# A minibinder against ThiS, mutation by mutation

The target is the sulfur carrier protein ThiS from Aliivibrio: MSDLMSIELNGVSYRVEVTHTLSSFLEYHGIDTQGCAVAISNQIIPRSEWQKRGLSQGESISLFQAIAGG

The starting design is a 92-residue minibinder: SSPADIFGLEIVLNLVIDLGIDFREKGISGKLFDKKIEKYLNAFKNRVKKVLPDIALEAARKFVDKNYPGDPVADEIKKRAEAIIEEAKKQK

Predicted starting complex, target first:
Amino acid sequence: MSDLMSIELNGVSYRVEVTHTLSSFLEYHGIDTQGCAVAISNQIIPRSEWQKRGLSQGESISLFQAIAGG
Amino acid sequence: SSPADIFGLEIVLNLVIDLGIDFREKGISGKLFDKKIEKYLNAFKNRVKKVLPDIALEAARKFVDKNYPGDPVADEIKKRAEAIIEEAKKQK
């Protein structure tokens, strides 16, 4: 069992392996990211950087959808 | 111009650019690209109304230069964003 950390996504807490990147975290939890922007600590993370952005204990991820129902 | 208004402008700009890059990767170009991106650029226009034009211009330029250096789709969308802000500036 790998070491775990706590990550929030839109206010919901997850216990996840410390090795996750932003992209692997979203993929592992089946999050549909099409048409979404992502920010951590009010810093927008461009989609091209999601696979390189490591996550740390206690980070809060905000997911923003482009258009409702779209 | 509050920090929240500037952040909202940056979020919409990020969405437009990432979507534009995705369209380019799917082979969407020309008039179809323009049509598909139009509603997102209109969303950007609405965000511009909440931010002083000179602040919006600086924020848009810094955001694109920081996050998308050298990307041709991002450069094109940056120019369209600048045009939207300049038009809003003329109406003040």

The site on ThiS includes strand residues Cys36 to Ala39, Phe64 and Gln65. Adjoining loops supply Gly35, Asn42, Ile44, Pro46, Ala66 and Ile67, among others, and a helix supplies Arg47. All structures and effects on binding described here come from computational prediction, not laboratory measurement.

On the binder's first helix, Phe7, Ile11 and Asn14 gather around target Ile44, Leu15 lies against target Cys36, Ala37 and Ala66, and Asp18 meets target Arg47. Lys39 and Tyr40, on the second helix, touch target Ile67. On the third, Phe63 reaches target Ile44, while Asn67 and the following loop residue, Tyr68, rest on target Pro46.

Each variant is made from the best design so far, called the incumbent, and compared with it.

## The first helix and its neighbours

Binding is evaluated for Phe7Ser with Asp18Ala, a pair predicted to hurt it severely. In the incumbent, Phe7 lies against target Asn42, Ile44 and Phe64, while Asp18 touches target Arg47 and hydrogen-bonds to its backbone. The variant cannot be placed reliably on ThiS, so its contacts are unknown. Losing either the aromatic ring or the carboxylate could be responsible, and neither mutation is kept.

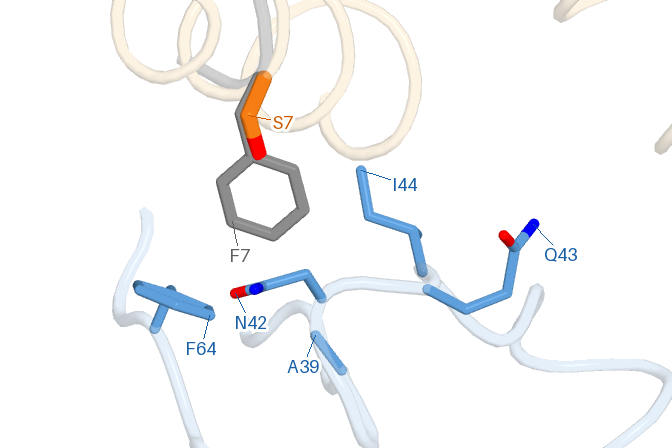
Phe7Ser, laid onto the incumbent's pose, with the old side chain in gray, the new one in orange, and target residues including Asn42, Ile44 and Phe64 in blue. The close-ups each come from a single predicted structure, whose polar contacts are dashed; the description keeps to bonds found in a majority of the models.

The Asn14Leu and Lys66Asn variant versus the incumbent: the variant is predicted to bind far more weakly. Binder Asn14 originally touches target Ile44, whereas Lys66, on the third helix, only grazes target Gln43. Leucine might seem a natural partner for an isoleucine, but no dependable complex emerges. The contacts do not explain the loss or say which mutation causes it, and the starting design stays.

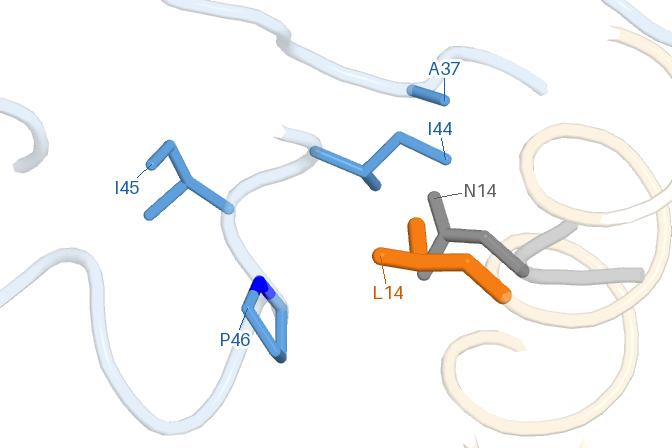
Asn14Leu beside target Ala37, Ile44, Ile45 and Pro46.

Predicted affinity for the target after Leu19Glu: greatly improved. Leu19, on the binder's first helix, has no consistent partner on ThiS, but glutamate there forms a salt bridge with target Arg47. Elsewhere, binder Ile11 gains contact with target Ala37, and binder Leu15 loses target Ala66. The likeliest source of the gain is the replacement of a hydrophobic side chain with a negative charge within reach of a positive one. This variant becomes the incumbent.

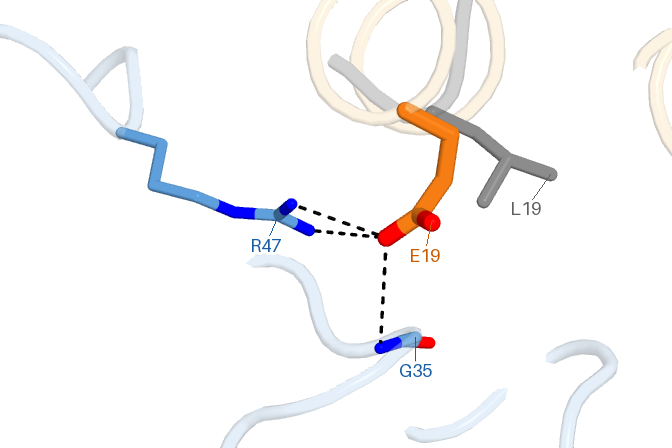
Leu19Glu with target Gly35 and Arg47.

## Around target Ile44, Pro46 and Arg47

Carrying Asn67Trp, the binder is predicted to bind much like the incumbent. Asn67, at the end of its third helix, rests on target Pro46. Tryptophan keeps that contact and also reaches target Glu49, but the extra surface apparently adds little. The mutation is not carried forward.

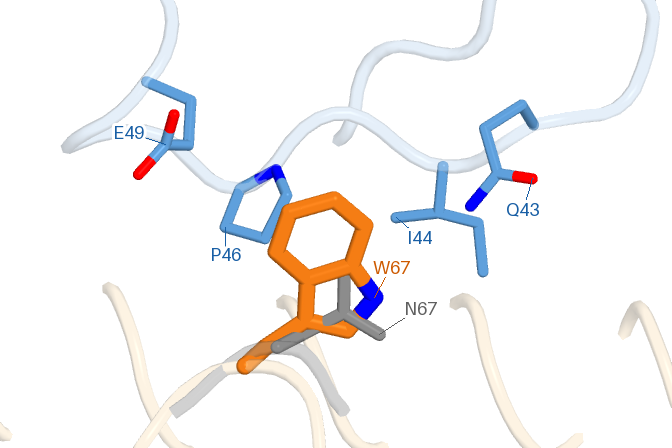
Asn67Trp near target Gln43, Ile44, Pro46 and Glu49.

Ile11Tyr, when evaluated, hurts predicted binding badly. Binder Ile11 sits against target Ala37, Ile44 and Phe64, and tyrosine retains these while adding target Ala66. Binder Phe7 also gains target Ala39, and binder Leu15 regains target Ala66. More contacts need not mean a better fit: a bulky ring with a polar tip may crowd this hydrophobic patch. Isoleucine stays.

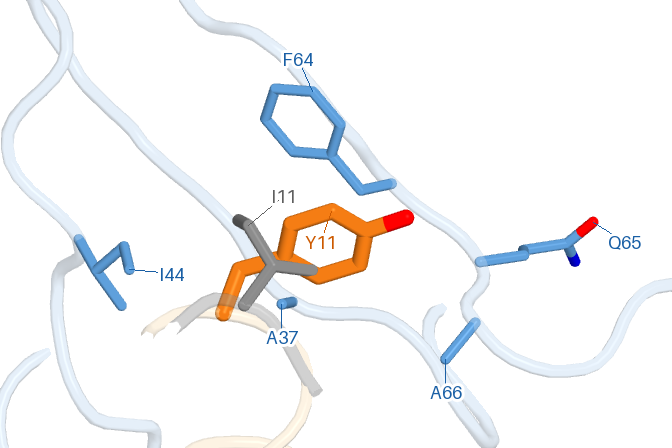
Ile11Tyr among target Ala37, Ile44, Phe64 and Ala66.

Set against the incumbent, the variant with Asp18Phe and Tyr68Phe is predicted to bind far more weakly. The first mutation removes the carboxylate that can accept a hydrogen bond from the backbone of target Arg47. The second takes the hydroxyl off the binder ring that lies on target Pro46. No trustworthy arrangement of the two proteins results. Asp18Phe is the more drastic chemical change, but its share cannot be separated out, and both are dropped.

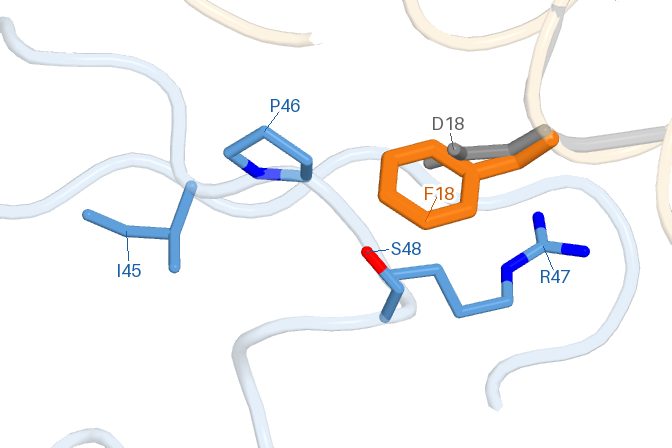
Asp18Phe, overlaid on the incumbent's pose, with target Ile45, Pro46, Arg47 and Ser48.

Computed affinity after Asp18His with Glu19Gln: sharply reduced. In the incumbent, these neighbouring acids engage target Arg47 in complementary ways, Asp18 through the arginine's backbone and Glu19 through its charge. Histidine and glutamine can form hydrogen bonds, but neither is negatively charged, and the variant's position on ThiS becomes uncertain. This suggests that acidity matters here, without showing how much each position contributes. Both acids are retained.

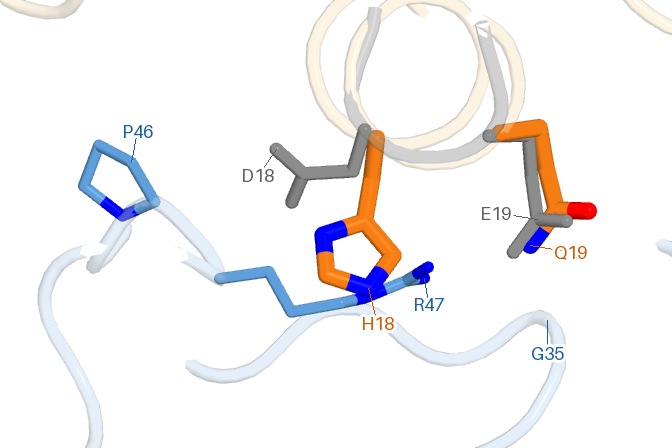
Asp18His and Glu19Gln, superimposed on the incumbent's pose, near target Gly35, Pro46 and Arg47.

With Ile11Phe, the binder is expected to bind far worse than the incumbent. The ring keeps isoleucine's contacts with target Ala37, Ile44 and Phe64 and extends to Val38 and Ala39, while binder Leu15 picks up target Ala66. Phenylalanine lacks tyrosine's hydroxyl and still fares poorly, so ring size or shape is a likelier shared problem than polarity. The incumbent stands.

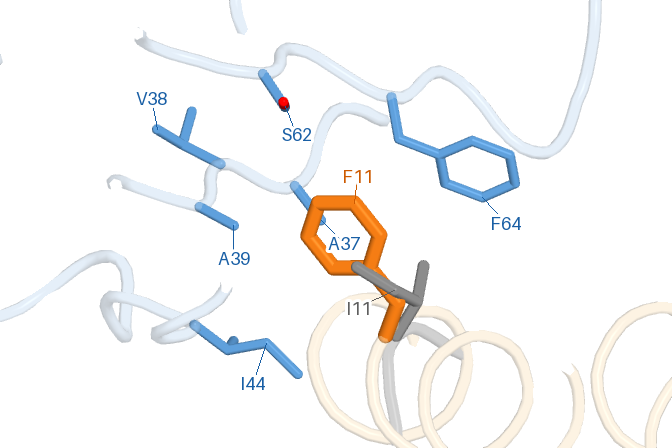
Ile11Phe against target Ala37, Val38, Ala39, Ile44 and Phe64.

Binding is evaluated for Ile11Tyr combined with Tyr40Val, and the prediction is a large loss. In the incumbent, Ile11 meets target Ala37, Ile44 and Phe64, and Tyr40 reaches from the second helix to target Ile67. The variant is too uncertainly placed for new contacts to be read. Since Ile11Tyr is already very damaging alone, this says little about Tyr40Val. Neither is kept.

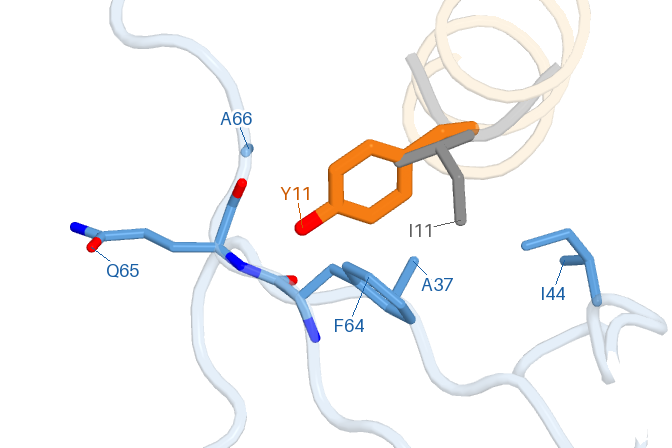
The Ile11Tyr mutation of this pair, with target Ala37, Ile44, Phe64 and Ala66.

The Tyr68Val variant versus the incumbent: modelled binding is weaker. Tyr68, in the loop after the binder's third helix, lies on target Pro46, whereas valine makes no lasting contact. Aromatic rings often stack well against proline, and the short, branched valine probably cannot span the gap. Tyrosine remains.

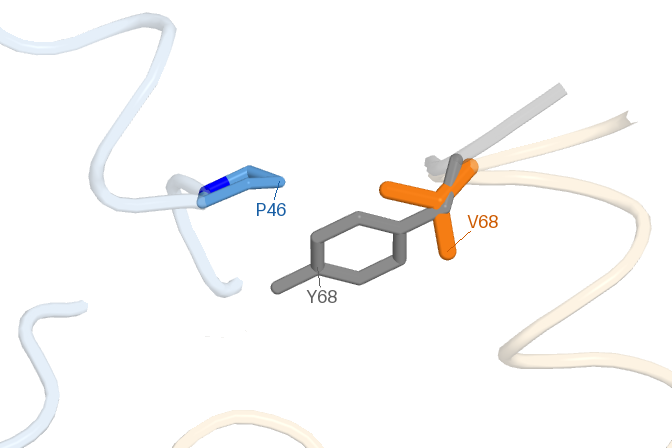
Tyr68Val next to target Pro46.

Predicted affinity after Asn67Met: essentially unchanged. Methionine touches target Pro46 just as asparagine does. With an amide, a large aromatic ring and a flexible thioether all faring alike, binder position 67 appears tolerant. The incumbent keeps its asparagine.

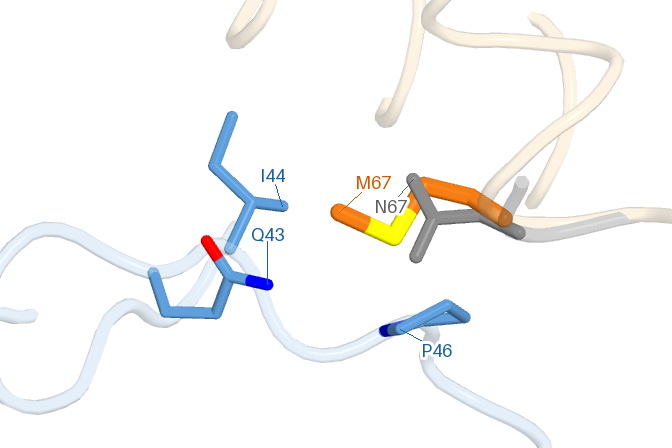
Asn67Met with target Gln43, Ile44 and Pro46.

## The patch formed by target Ile44 and Phe64

Carrying Phe7Thr, the binder is predicted to bind far worse than the incumbent. Its Phe7 spans target Asn42, Ile44 and Phe64, but threonine holds none of them steadily, and binder Ile11 also loses target Ala37. A small, partly polar side chain presumably leaves exposed the hydrophobic surface that the ring covers. The mutation is discarded.

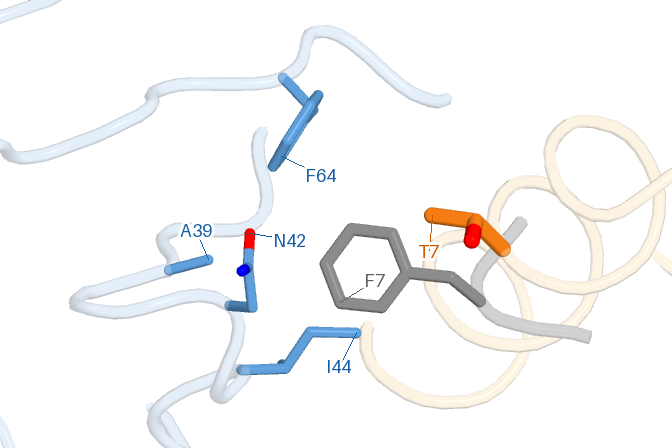
Phe7Thr near target Ala39, Asn42, Ile44 and Phe64.

Evaluated on its own, Glu10Lys neither helps nor hurts predicted binding appreciably. Whether glutamate or lysine, this residue on the binder's first helix only brushes target Ile44. Indifference to a full charge reversal suggests a position at the margin of the interface. Glu10 stays.

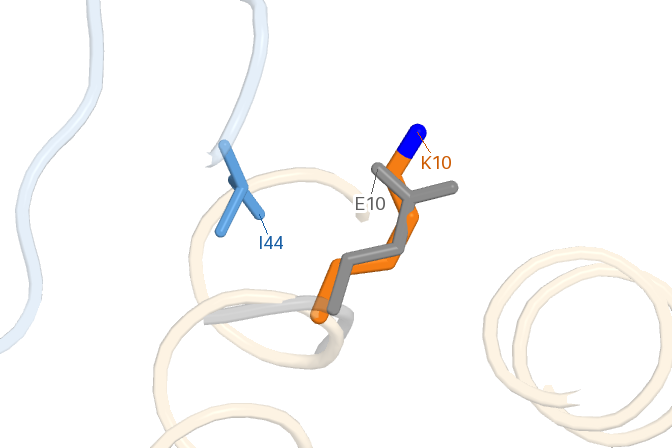
Glu10Lys beside target Ile44.

Compared with the incumbent, the Phe7Val variant is predicted to bind more weakly. Valine gives up the ring's contacts with target Asn42, Ile44 and Phe64, although binder Leu15 gains target Ala66. The setback is smaller than with the similarly shaped threonine, perhaps because valine is wholly nonpolar. Both seem too short for this position, and phenylalanine is retained.

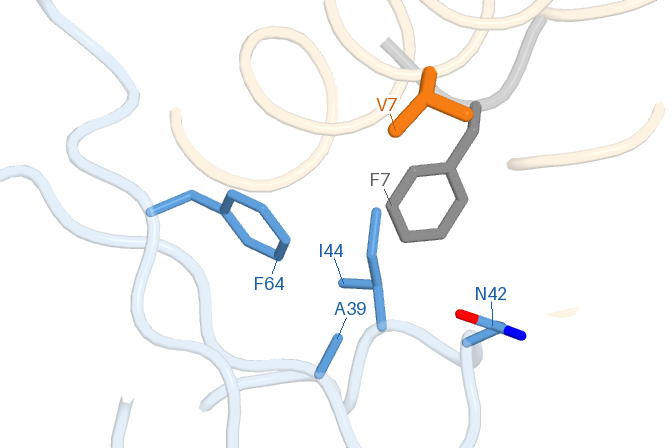
Phe7Val with target Ala39, Asn42, Ile44 and Phe64.

Expected affinity after Ile11Leu: about the same. Leucine preserves the contacts with target Ile44 and Phe64 but not with Ala37, which therefore seems dispensable for this residue. Read alongside the aromatic substitutions, this suggests that binder position 11 suits a medium-sized aliphatic side chain, with some freedom in branching. The incumbent is unchanged.

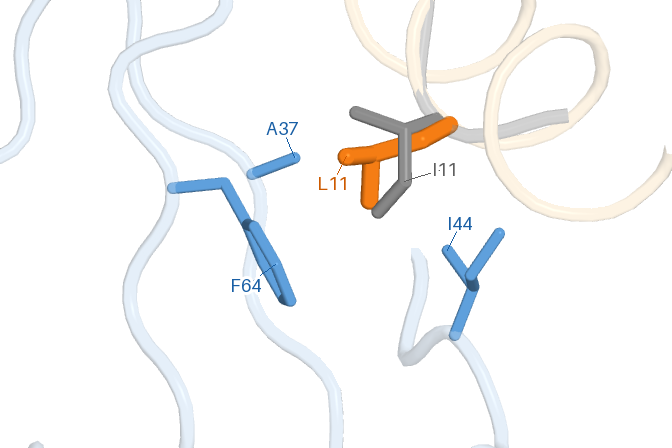
Ile11Leu among target Ala37, Ile44 and Phe64.

## Toward target Gly35, Ala37 and Ala66

Carrying Leu15Ile and Lys92Gln, the binder is predicted to bind better than the incumbent. By this stage, binder Leu15 touches target Gly35, Cys36 and Ile67; isoleucine keeps Gly35 and Cys36 and trades Ile67 for Ala37 and Ala66. Binder Glu19 and Tyr40 both gain contact with target Gly35, and Tyr40 leaves target Ile67. Residue 92, at the binder's C terminus, has no stable contact in either form.

Isoleucine branches closer to the backbone and may fit these small target residues more snugly. That makes Leu15Ile the more plausible contributor, though no variant isolates it. Both mutations join Leu19Glu in the new incumbent.

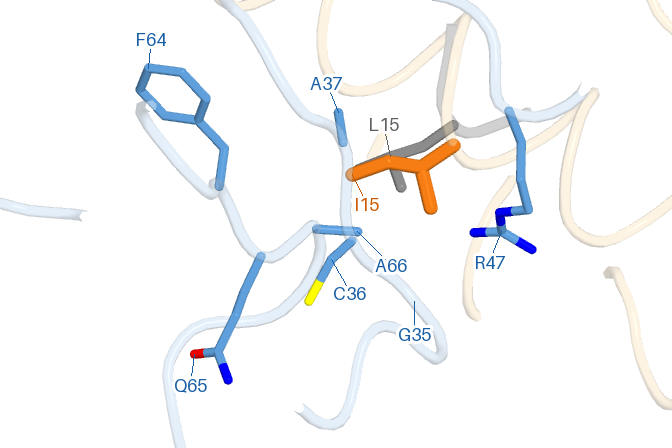
Leu15Ile with target residues including Gly35, Cys36, Ala37 and Ala66.

Binding is evaluated for Ile11Asn with Asn14Leu, which together are predicted to weaken it greatly. In the incumbent, Ile11 contacts target Ala37, Ile44 and Phe64, and Asn14 also meets Ile44. The variant has no reliable binding geometry. Putting an amide against a hydrophobic patch is plausibly costly, but Asn14Leu also appears in an earlier unfavorable pair, so either mutation could be responsible. Both are set aside.

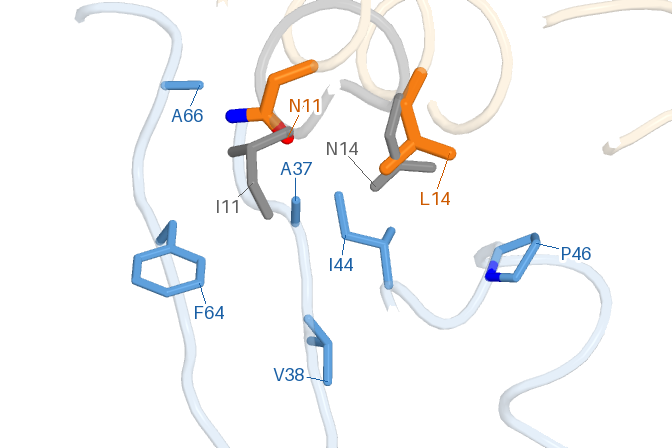
Ile11Asn and Asn14Leu near target Ala37, Ile44, Pro46 and Phe64.

The Tyr40Phe variant versus the incumbent: predicted binding is far weaker. Tyr40, on the binder's second helix, now rests against target Gly35 and Ala66. Phenylalanine maintains no contact, and the binder shifts on the target. Only a hydroxyl has been removed, so that group may help set the binder's orientation, although the contacts show no hydrogen bond that would explain how. Tyrosine is kept.

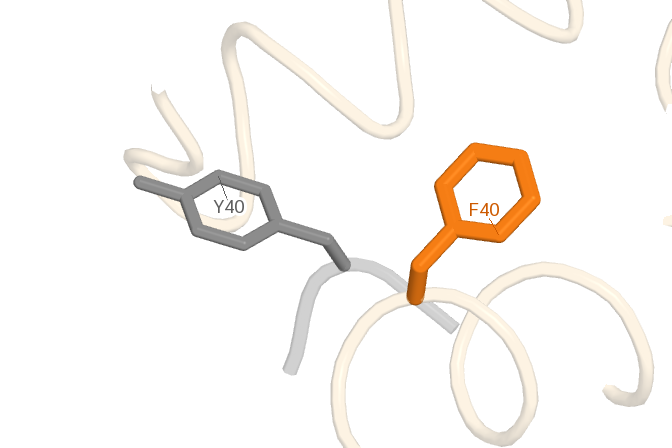
Tyr40Phe, with the old binder laid onto the new pose and no target residue near enough to draw.

## The interface as a whole

The best design overall carries Leu15Ile, Leu19Glu and Lys92Gln. It is predicted to bind far better than the start, and its interface is modelled with confidence.

Its sequence is: SSPADIFGLEIVLNIVIDEGIDFREKGISGKLFDKKIEKYLNAFKNRVKKVLPDIALEAARKFVDKNYPGDPVADEIKKRAEAIIEEAKKQQ

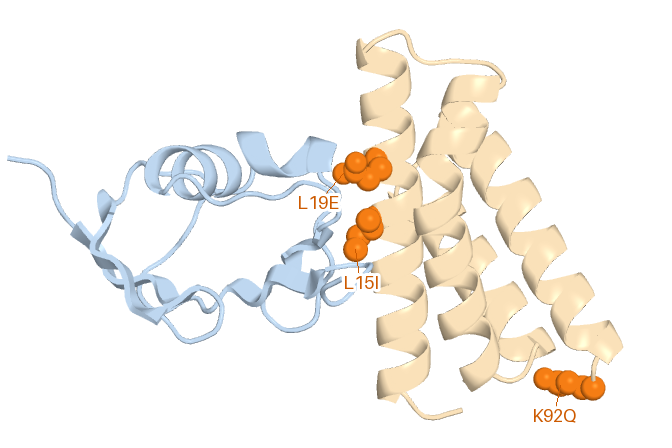
The whole final complex, with ThiS in pale blue, the binder in pale orange, and the side chains from Leu15Ile, Leu19Glu and Lys92Gln as orange spheres.

Against ThiS, the predictions favor a first helix with a hydrophobic face of carefully matched sizes. Binder position 7 does best with phenylalanine over target Ile44 and Phe64, and position 11 with isoleucine or leucine. Isoleucine at 15, tested only alongside Lys92Gln, fits against target Gly35, Cys36, Ala37 and Ala66.

Further along that helix, the predictions favor acids facing target Arg47. The clearest evidence is for binder Glu19, which forms the salt bridge and, in the final design, hydrogen-bonds to the backbone of target Gly35. Binder Asp18 and Asn14 are prudent to keep, though each is changed only in pairs. Beyond the first helix, tyrosine is favored at binder position 40, by target Gly35 and Ala66, and at 68, on target Pro46. Binder positions 10 and 67 accept the substitutions tried without benefit.

The changes to avoid in the binder, on these predictions, are a small side chain at 7 or 68, an aromatic ring at 11, removal of both acids at 18 and 19, and loss of the hydroxyl at 40.